The target is a bacterial histidine kinase.

Target sequence: MSHLKSLIRKAEVITLPPTASVVEAGKKMTEHNIGSIVVMEGKQLAGIFTERDLLNRVVSPGLDPQKITLAQVMSKNVRTVSVNDSVEAVFNKMQETKCRHIPVVEDSKIVGVVTMRSILEWLTDQMKEENLFLKNYIQS

Starting binder sequence: SRLRRRAELLARMAEYLLEDAENGDAEDREFIRIALETMRDFLRGLGIDDVDEPLKVFDEAIERLQ

In silico complex, binder last:
């Protein structure tokens, strides 16, 4: 059974406190080439802020990203998944909640973010790996 | 087969995301379309009949994401 560990082991969790500005979040997203920031208050998950939220809640309404904090525009009551959940279970959760970025928990700690993009990339990689196995089997 | 099951999962994801993207998320639409085209072309390159049904779903979803 496939587990989320293989999906999230390539990147550190990028977090910011609720008091950080939207500009800081944008810089982190660009610097790390990621589409969401996990908002942490100490060890507690406070929210999540995505590129979509930046567009819809900051840019579209004409707010100043330097003056707006993550607490003001982040999504709260964030649903999470376990590092032990299957990829299919995570996709089902994304369907249920209409979220495309979901924090991943291991031992009560946020250890990553799974995204629809990362699931699609993982599926593509798995199918290529299976194809290589089949070609080697057929040719031997 | 595992390959067929994974192709079916991707097709389910495509159908779900197509419904969601028709509500105005053009960037996600293009990403999903490219991913589906890549997977469809890959599966066709294998020449395995085991994935014919998912391939039809890929073709339909790709057409709607155009």
């Amino acid at each position: 059974m496939s587990h989320l560990k293989s999906l999230i082991r390539k990147a550190e969790v990028i977090t910011l406190p609720p008091t950080a500005s939207v500009v800081e979040a944008g810089k982190k997203m660009t610097e790390h080439n990621i589409g969401s920031i996990v908002v942490m208050e100490g060890k507690q998950l406070a929210g999540i802020f995505t590129e979509r939220d930046l567009l819809n809640r900051v840019v579209s309404p004409g707010l100043d990203p330097q003056k707006i904090t993550l607490a003001q525009v982040m999504s709260k009551n964030v649903r999470t998944v376990s590092v032990n959940d299957s990829v299919e279970a995570v996709f089902n959760k994304m369907q249920e909640t209409k979220c495309r970025h979901i924090p991943v928990v291991e031992d009560s700690k946020i250890v990553g973010v799974v995204t629809m993009r990362s699931i699609l990339e993982w599926l593509t990689d798995q199918m290529k790996e299976e194809n290589l196995f089949l070609k080697n089997y057929i040719q031997s | 087969s595992r390959l067929r099951r994974r192709a079916e999962l991707l097709a389910r994801m495509a159908e779900y995301l197509l419904e969601d993207a028709e509500n105005g998320d053009a960037e996600d639409r293009e990403f999903i379309r490219i991913a589906l085209e890549t997977m469809r072309d890959f599966l066709r390159g294998l020449g395995i009949d085991d994935v014919d049904e998912p391939l039809k779903v890929f073709d339909e979803a790709i057409e709607r994401l155009q």

All structures and effects on binding described here are computed, not measured.

How does F31L/F42W/L43H, in the binder's second helix, compare with the starting design? It scores below it. In the starting design, binder F31 rests against target R117 and L120, F42 lies on target M127 and N131, and L43 has no lasting contact. The mutant cannot be placed reliably on the target, so no single substitution can be blamed. The starting design remains the template.

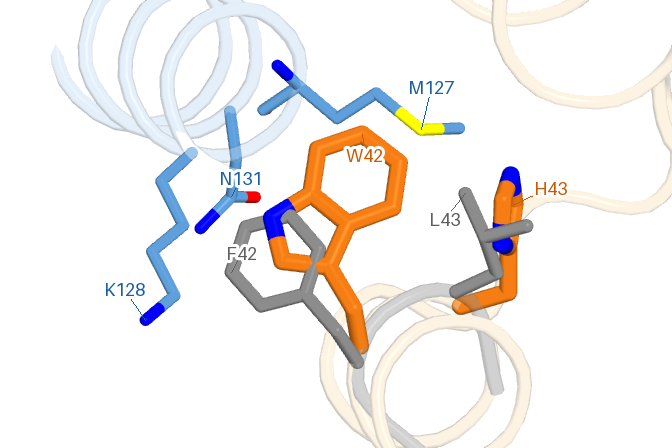
F42W and L43H near target M127, K128 and N131, with the mutant laid onto the template's pose, old side chains in gray, new ones in orange and target residues in blue. These views use one predicted model apiece and draw its polar contacts as dashes; the text counts only contacts that most of the models share.

What does Y16V do in the first helix? It is predicted to leave binding about the same. Valine touches target F91 and Q95 just as tyrosine does, which suggests that a small nonpolar side chain can cover this spot. The template keeps Y16.

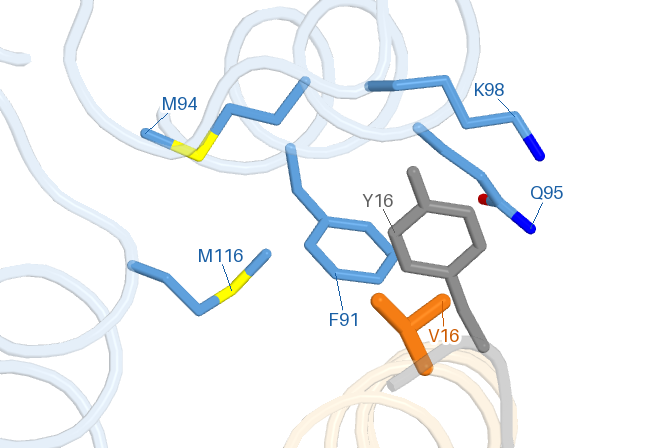
Y16V beside target F91, M94, Q95, K98 and M116.

How does L9F/D20S, also in the first helix, fare? The pair is predicted to improve binding. Binder L9 touches target E88 and L123, whereas F9 meets E88 and F91, and binder M13 picks up L123. At position 20, a salt bridge to target R100 gives way to a hydrogen bond. Packing between the two aromatic rings may help, though neither substitution is tested alone. This mutant becomes the template.

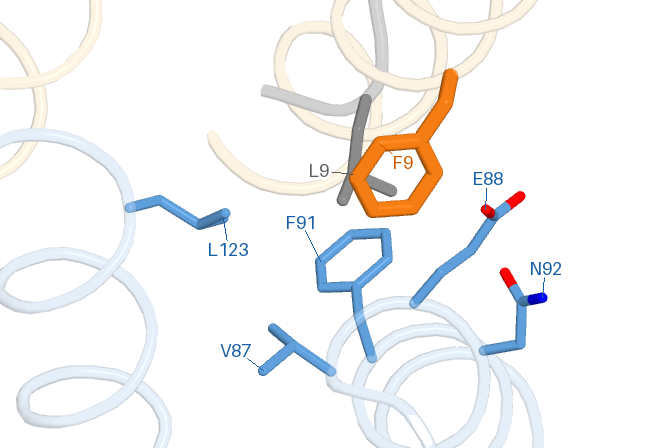
L9F among target V87, E88, F91, N92 and L123.

What follows from E19L? The mutant scores about level with the template. Neither glutamate nor leucine holds a contact with the target from this first-helix position, which probably explains why the swap matters so little. Elsewhere, binder F42 loses touch with target N131. The substitution is not kept.

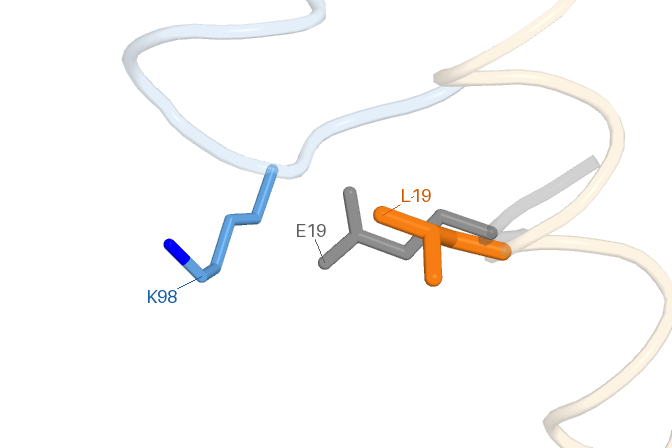
E19L with target K98.

What is the effect of Y16E? It is predicted to impair binding. In this template, Y16 reaches target F91, Q95 and M116. Glutamate keeps the first two and loses M116, while binder A35 gains a contact with target L120. Since valine is tolerated here, the likely problem is a charge against a largely nonpolar patch, more than the missing ring. Y16 stays.

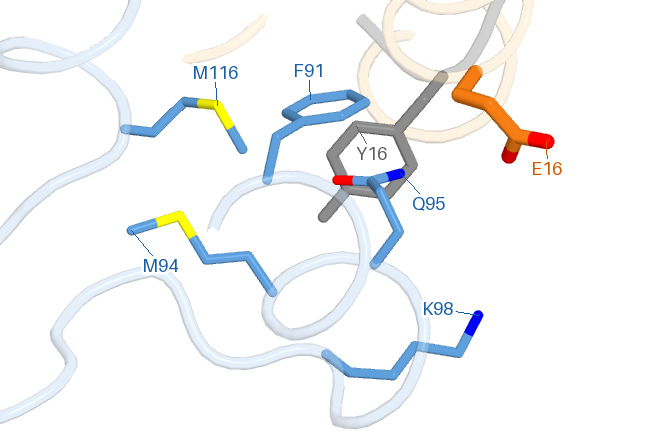
Y16E beside target F91, M94, Q95, K98 and M116.

Where does F31Q stand against the template? It scores below it. The binder's phenylalanine spreads across target R117, L120 and E121, but glutamine touches only R117, to which it forms a hydrogen bond. That bond apparently does not repay the loss of a broad nonpolar face, and the template retains F31.

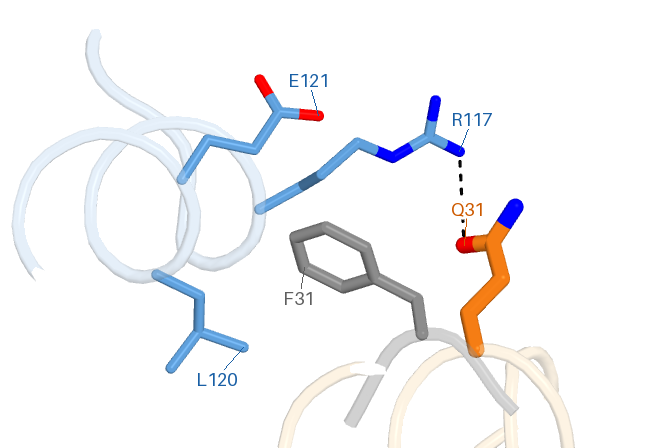
F31Q with target R117, L120 and E121.

What happens with L17R/E19V in the first helix? This combination is predicted to diminish binding sharply, and the modelled complex is too uncertain to show new contacts. Binder L17 normally nestles against target M116 and L120, while E19 has no stable partner. As position 19 accepts leucine, the likelier culprit is the charged arginine at a hydrophobic contact, though it is not tested separately. Both are discarded.

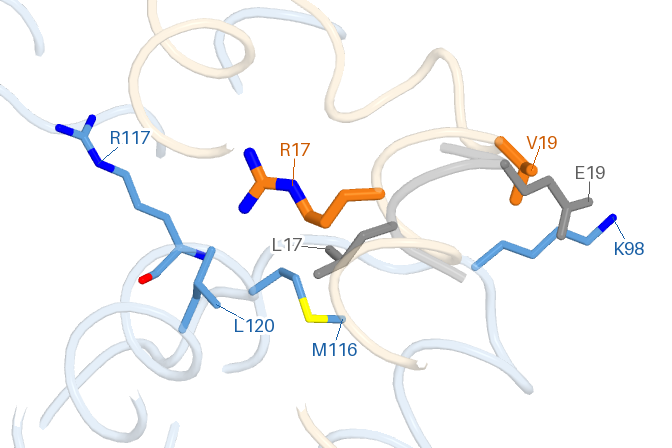
L17R and E19V near target K98, M116, R117 and L120.

How does Y16M/M39Y, with one substitution in each helix, perform? It scores far below the template, with no dependable placement on the target. In the template, Y16 covers target F91, Q95 and M116, and M39 lies against target M127. Given that position 16 tolerates valine, a rigid tyrosine replacing the flexible M39 may be the greater disturbance, but the two effects cannot be separated. The template is unchanged.

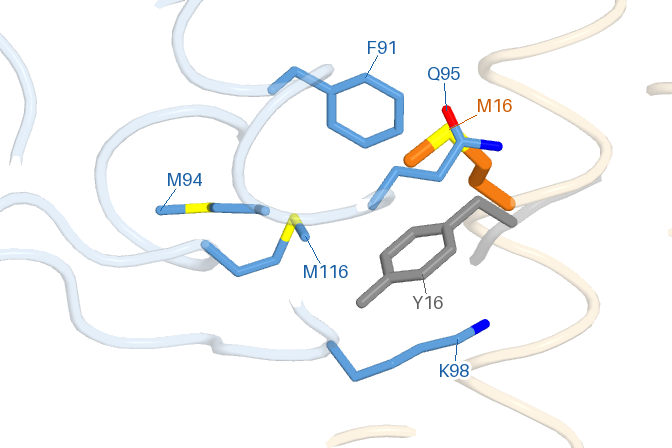
Y16M near target F91, M94, Q95, K98 and M116, with the mutant laid onto the template's pose.

What comes of S20D/A35L? Binding is predicted to be severely impaired, and how the mutant would sit is unclear. In the template, S20 forms a hydrogen bond with target R100, and A35, in the second helix, just grazes target T124. Aspartate restores the starting residue at 20, so suspicion falls more on the branched leucine, which may fit poorly beside T124. That remains an inference, and neither substitution is kept.

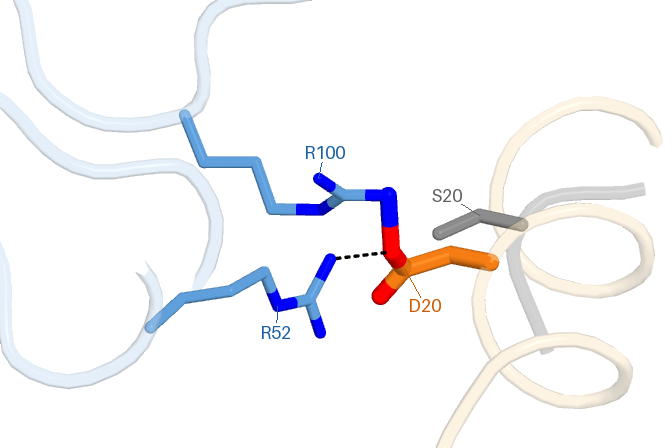
S20D with target R52 and R100.

What about L10I/D25E/D41N? Although each swap is conservative, the mutant scores far below the template and yields no trustworthy complex. In the template, L10 in the first helix touches target M127, D25 in the loop forms a salt bridge with target R100, and D41 in the second helix only brushes target N131. These contacts do not explain so large a drop, and all three substitutions are set aside.

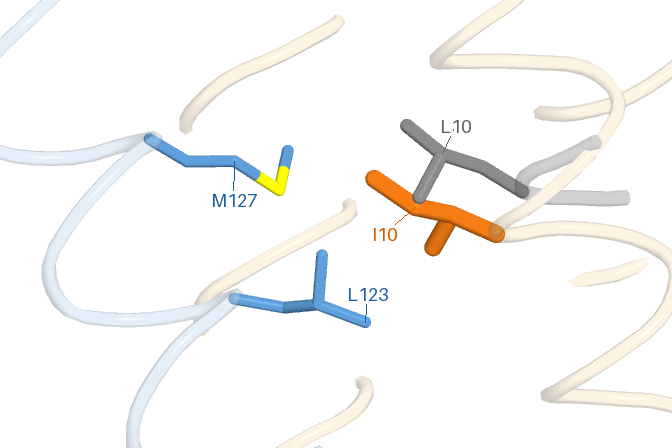
L10I beside target L123 and M127.

How does D28E/F31W, in the second helix, compare? It is predicted to make little difference to binding. Binder D28 pairs with target R117, whereas E28 forms salt bridges with target R52 and R100, and binder E27 takes over R117. Tryptophan at 31 keeps target R117 and L120 and trades E121 for M116, while binder A35 gains L120. A large ring and rearranged charge pairs seem to serve about as well as the originals. The template stays as it is.

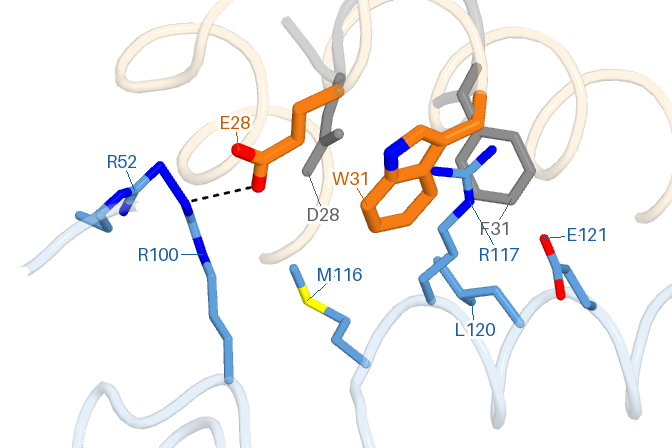
D28E and F31W among target R52, R100, M116, R117, L120 and E121.

What does F31L do on its own? It is predicted to diminish binding. Leucine touches the same target residues as phenylalanine, R117, L120 and E121, so the contacts alone do not account for the result. Taken with the glutamine and tryptophan mutants, it suggests that this site prefers a flat aromatic surface. F31 is retained.

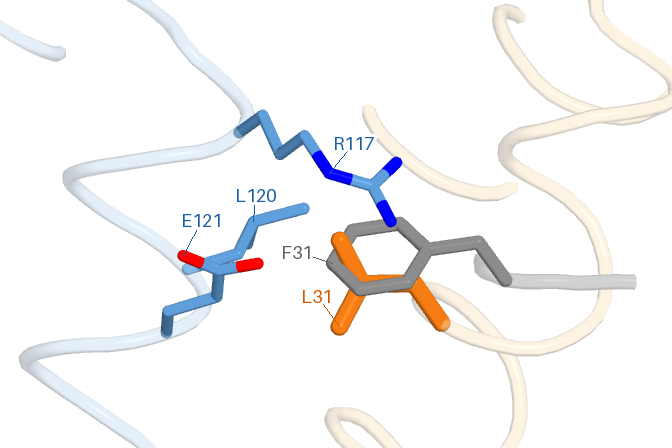
F31L with target R117, L120 and E121.

How does M13F, in the middle of the first helix, turn out? It scores far below the template. Binder M13 fits against target F91 and L123, but with phenylalanine there the binder has no reliable modelled position. Both residues are hydrophobic, so shape is the probable issue: methionine can bend into a space that a rigid ring may overfill. M13 stays.

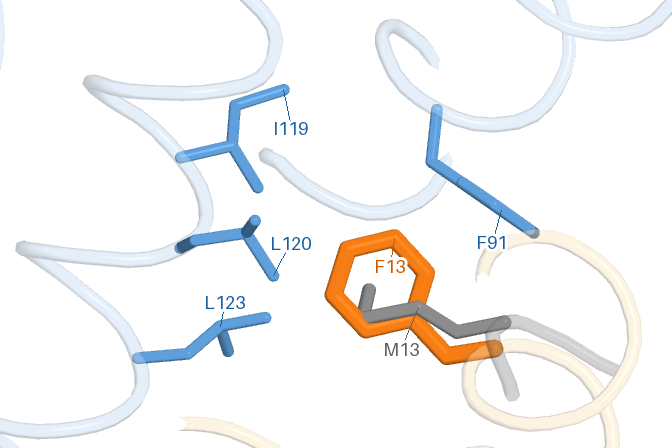
M13F among target F91, I119, L120 and L123.

What results from R6F, near the start of the first helix? It is predicted to boost binding. Arginine forms a salt bridge with target E130, whereas phenylalanine settles against target M127 and I138. Binder L3 also gains I138, and binder R12 gains contact with target F91 and a hydrogen bond to Q95. Meanwhile, binder S20 loses its bond to target R100, and binder F42 loses target N131. Covering nonpolar surface appears to be worth more here than the charge pair. This mutant is the new template.

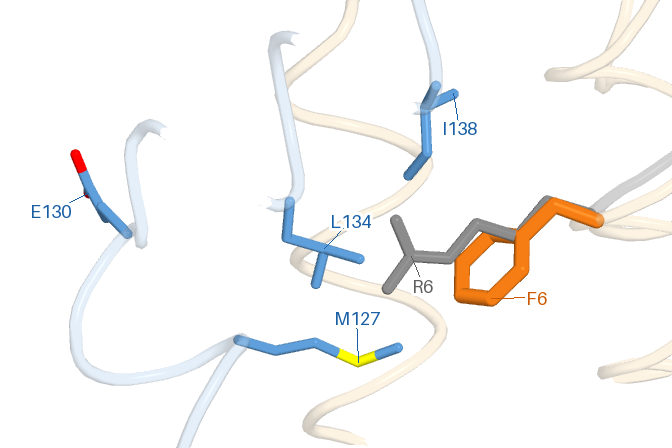
R6F near target M127, E130, L134 and I138.

Where does A35K/T38I/F42Y, along the second helix, land? It scores above the template. Binder A35 scarcely reaches target T124, but K35 lies along E121 and T124 and forms a hydrogen bond with T124. I38 keeps the threonine's contacts with target T124 and K128, offering a more hydrophobic surface. Y42 holds target M127 and L134 but gives up I138. Lysine's flexibility and polar tip may suit this spot better than leucine does, although the credit belongs to the three substitutions together. All are carried into the template.

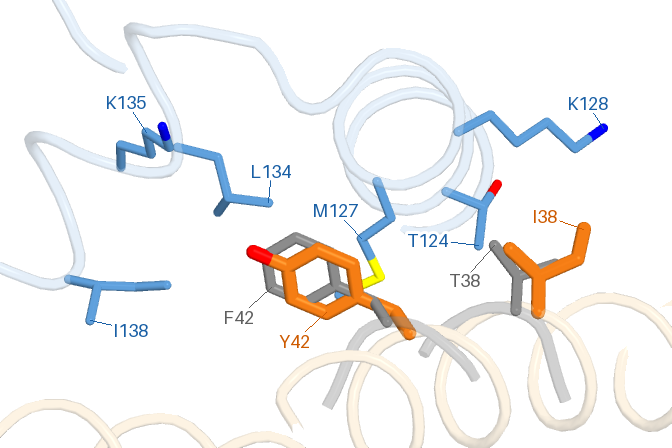
T38I and F42Y near target T124, M127, K128, L134, K135 and I138.

What is the outcome of F6L? Predicted binding is roughly unchanged. Binder F6 touches target M127, L134, Y137 and I138, while leucine touches only target M1. Three other contacts also disappear: binder R2 with target Q139, binder M13 with target L120, and binder M39 with target L123. The contacts do not explain the even result, but it suggests that a ring is not essential at 6. The template keeps F6.

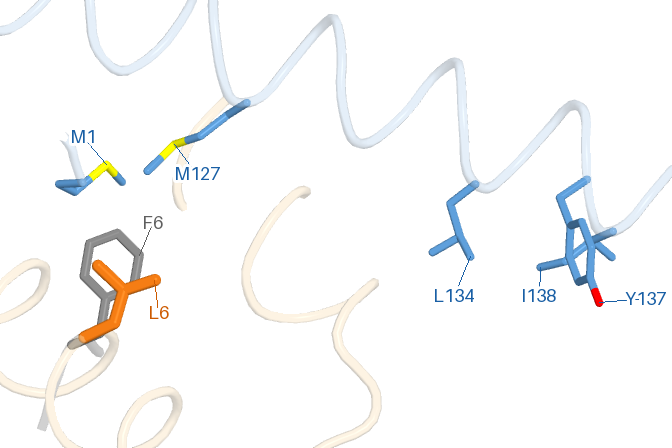
F6L with target M1, M127, L134, Y137 and I138.

The best design overall carries R6F/L9F/D20S/A35K/T38I/F42Y. It scores far above the starting design, and its interface is predicted with confidence.

Final binder sequence: SRLRRFAEFLARMAEYLLESAENGDAEDREFIRIKLEIMRDYLRGLGIDDVDEPLKVFDEAIERLQ

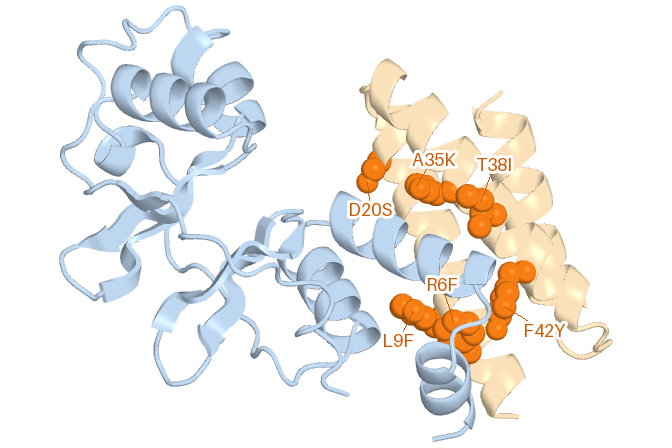
The whole final complex, with the target in pale blue, the binder in pale orange and the side chains that differ from the start as orange spheres.

For this target, the predictions favor two helices that cover a mostly hydrophobic surface running from target F91 through M116, L120, L123 and M127 to L134 and I138. On the binder's first helix, they favor a nonpolar residue at 6, phenylalanine at 9 (adopted together with S20), flexible methionine at 13, a nonpolar or aromatic residue at 16, and the existing leucines at 10 and 17. Binder R2 and L3 meet the target's C-terminal end, and binder R12 adds a salt bridge to target E88 and a hydrogen bond to N92.

On the second helix, the predictions favor an aromatic ring at 31, the existing methionine at 39, and K35, I38 and Y42 as a set along target E121 to L134. They count against a negative charge at 16, glutamine or leucine at 31, and phenylalanine at 13. Arginine at 17, leucine at 35 and tyrosine at 39 also call for caution, though each is seen only alongside another substitution.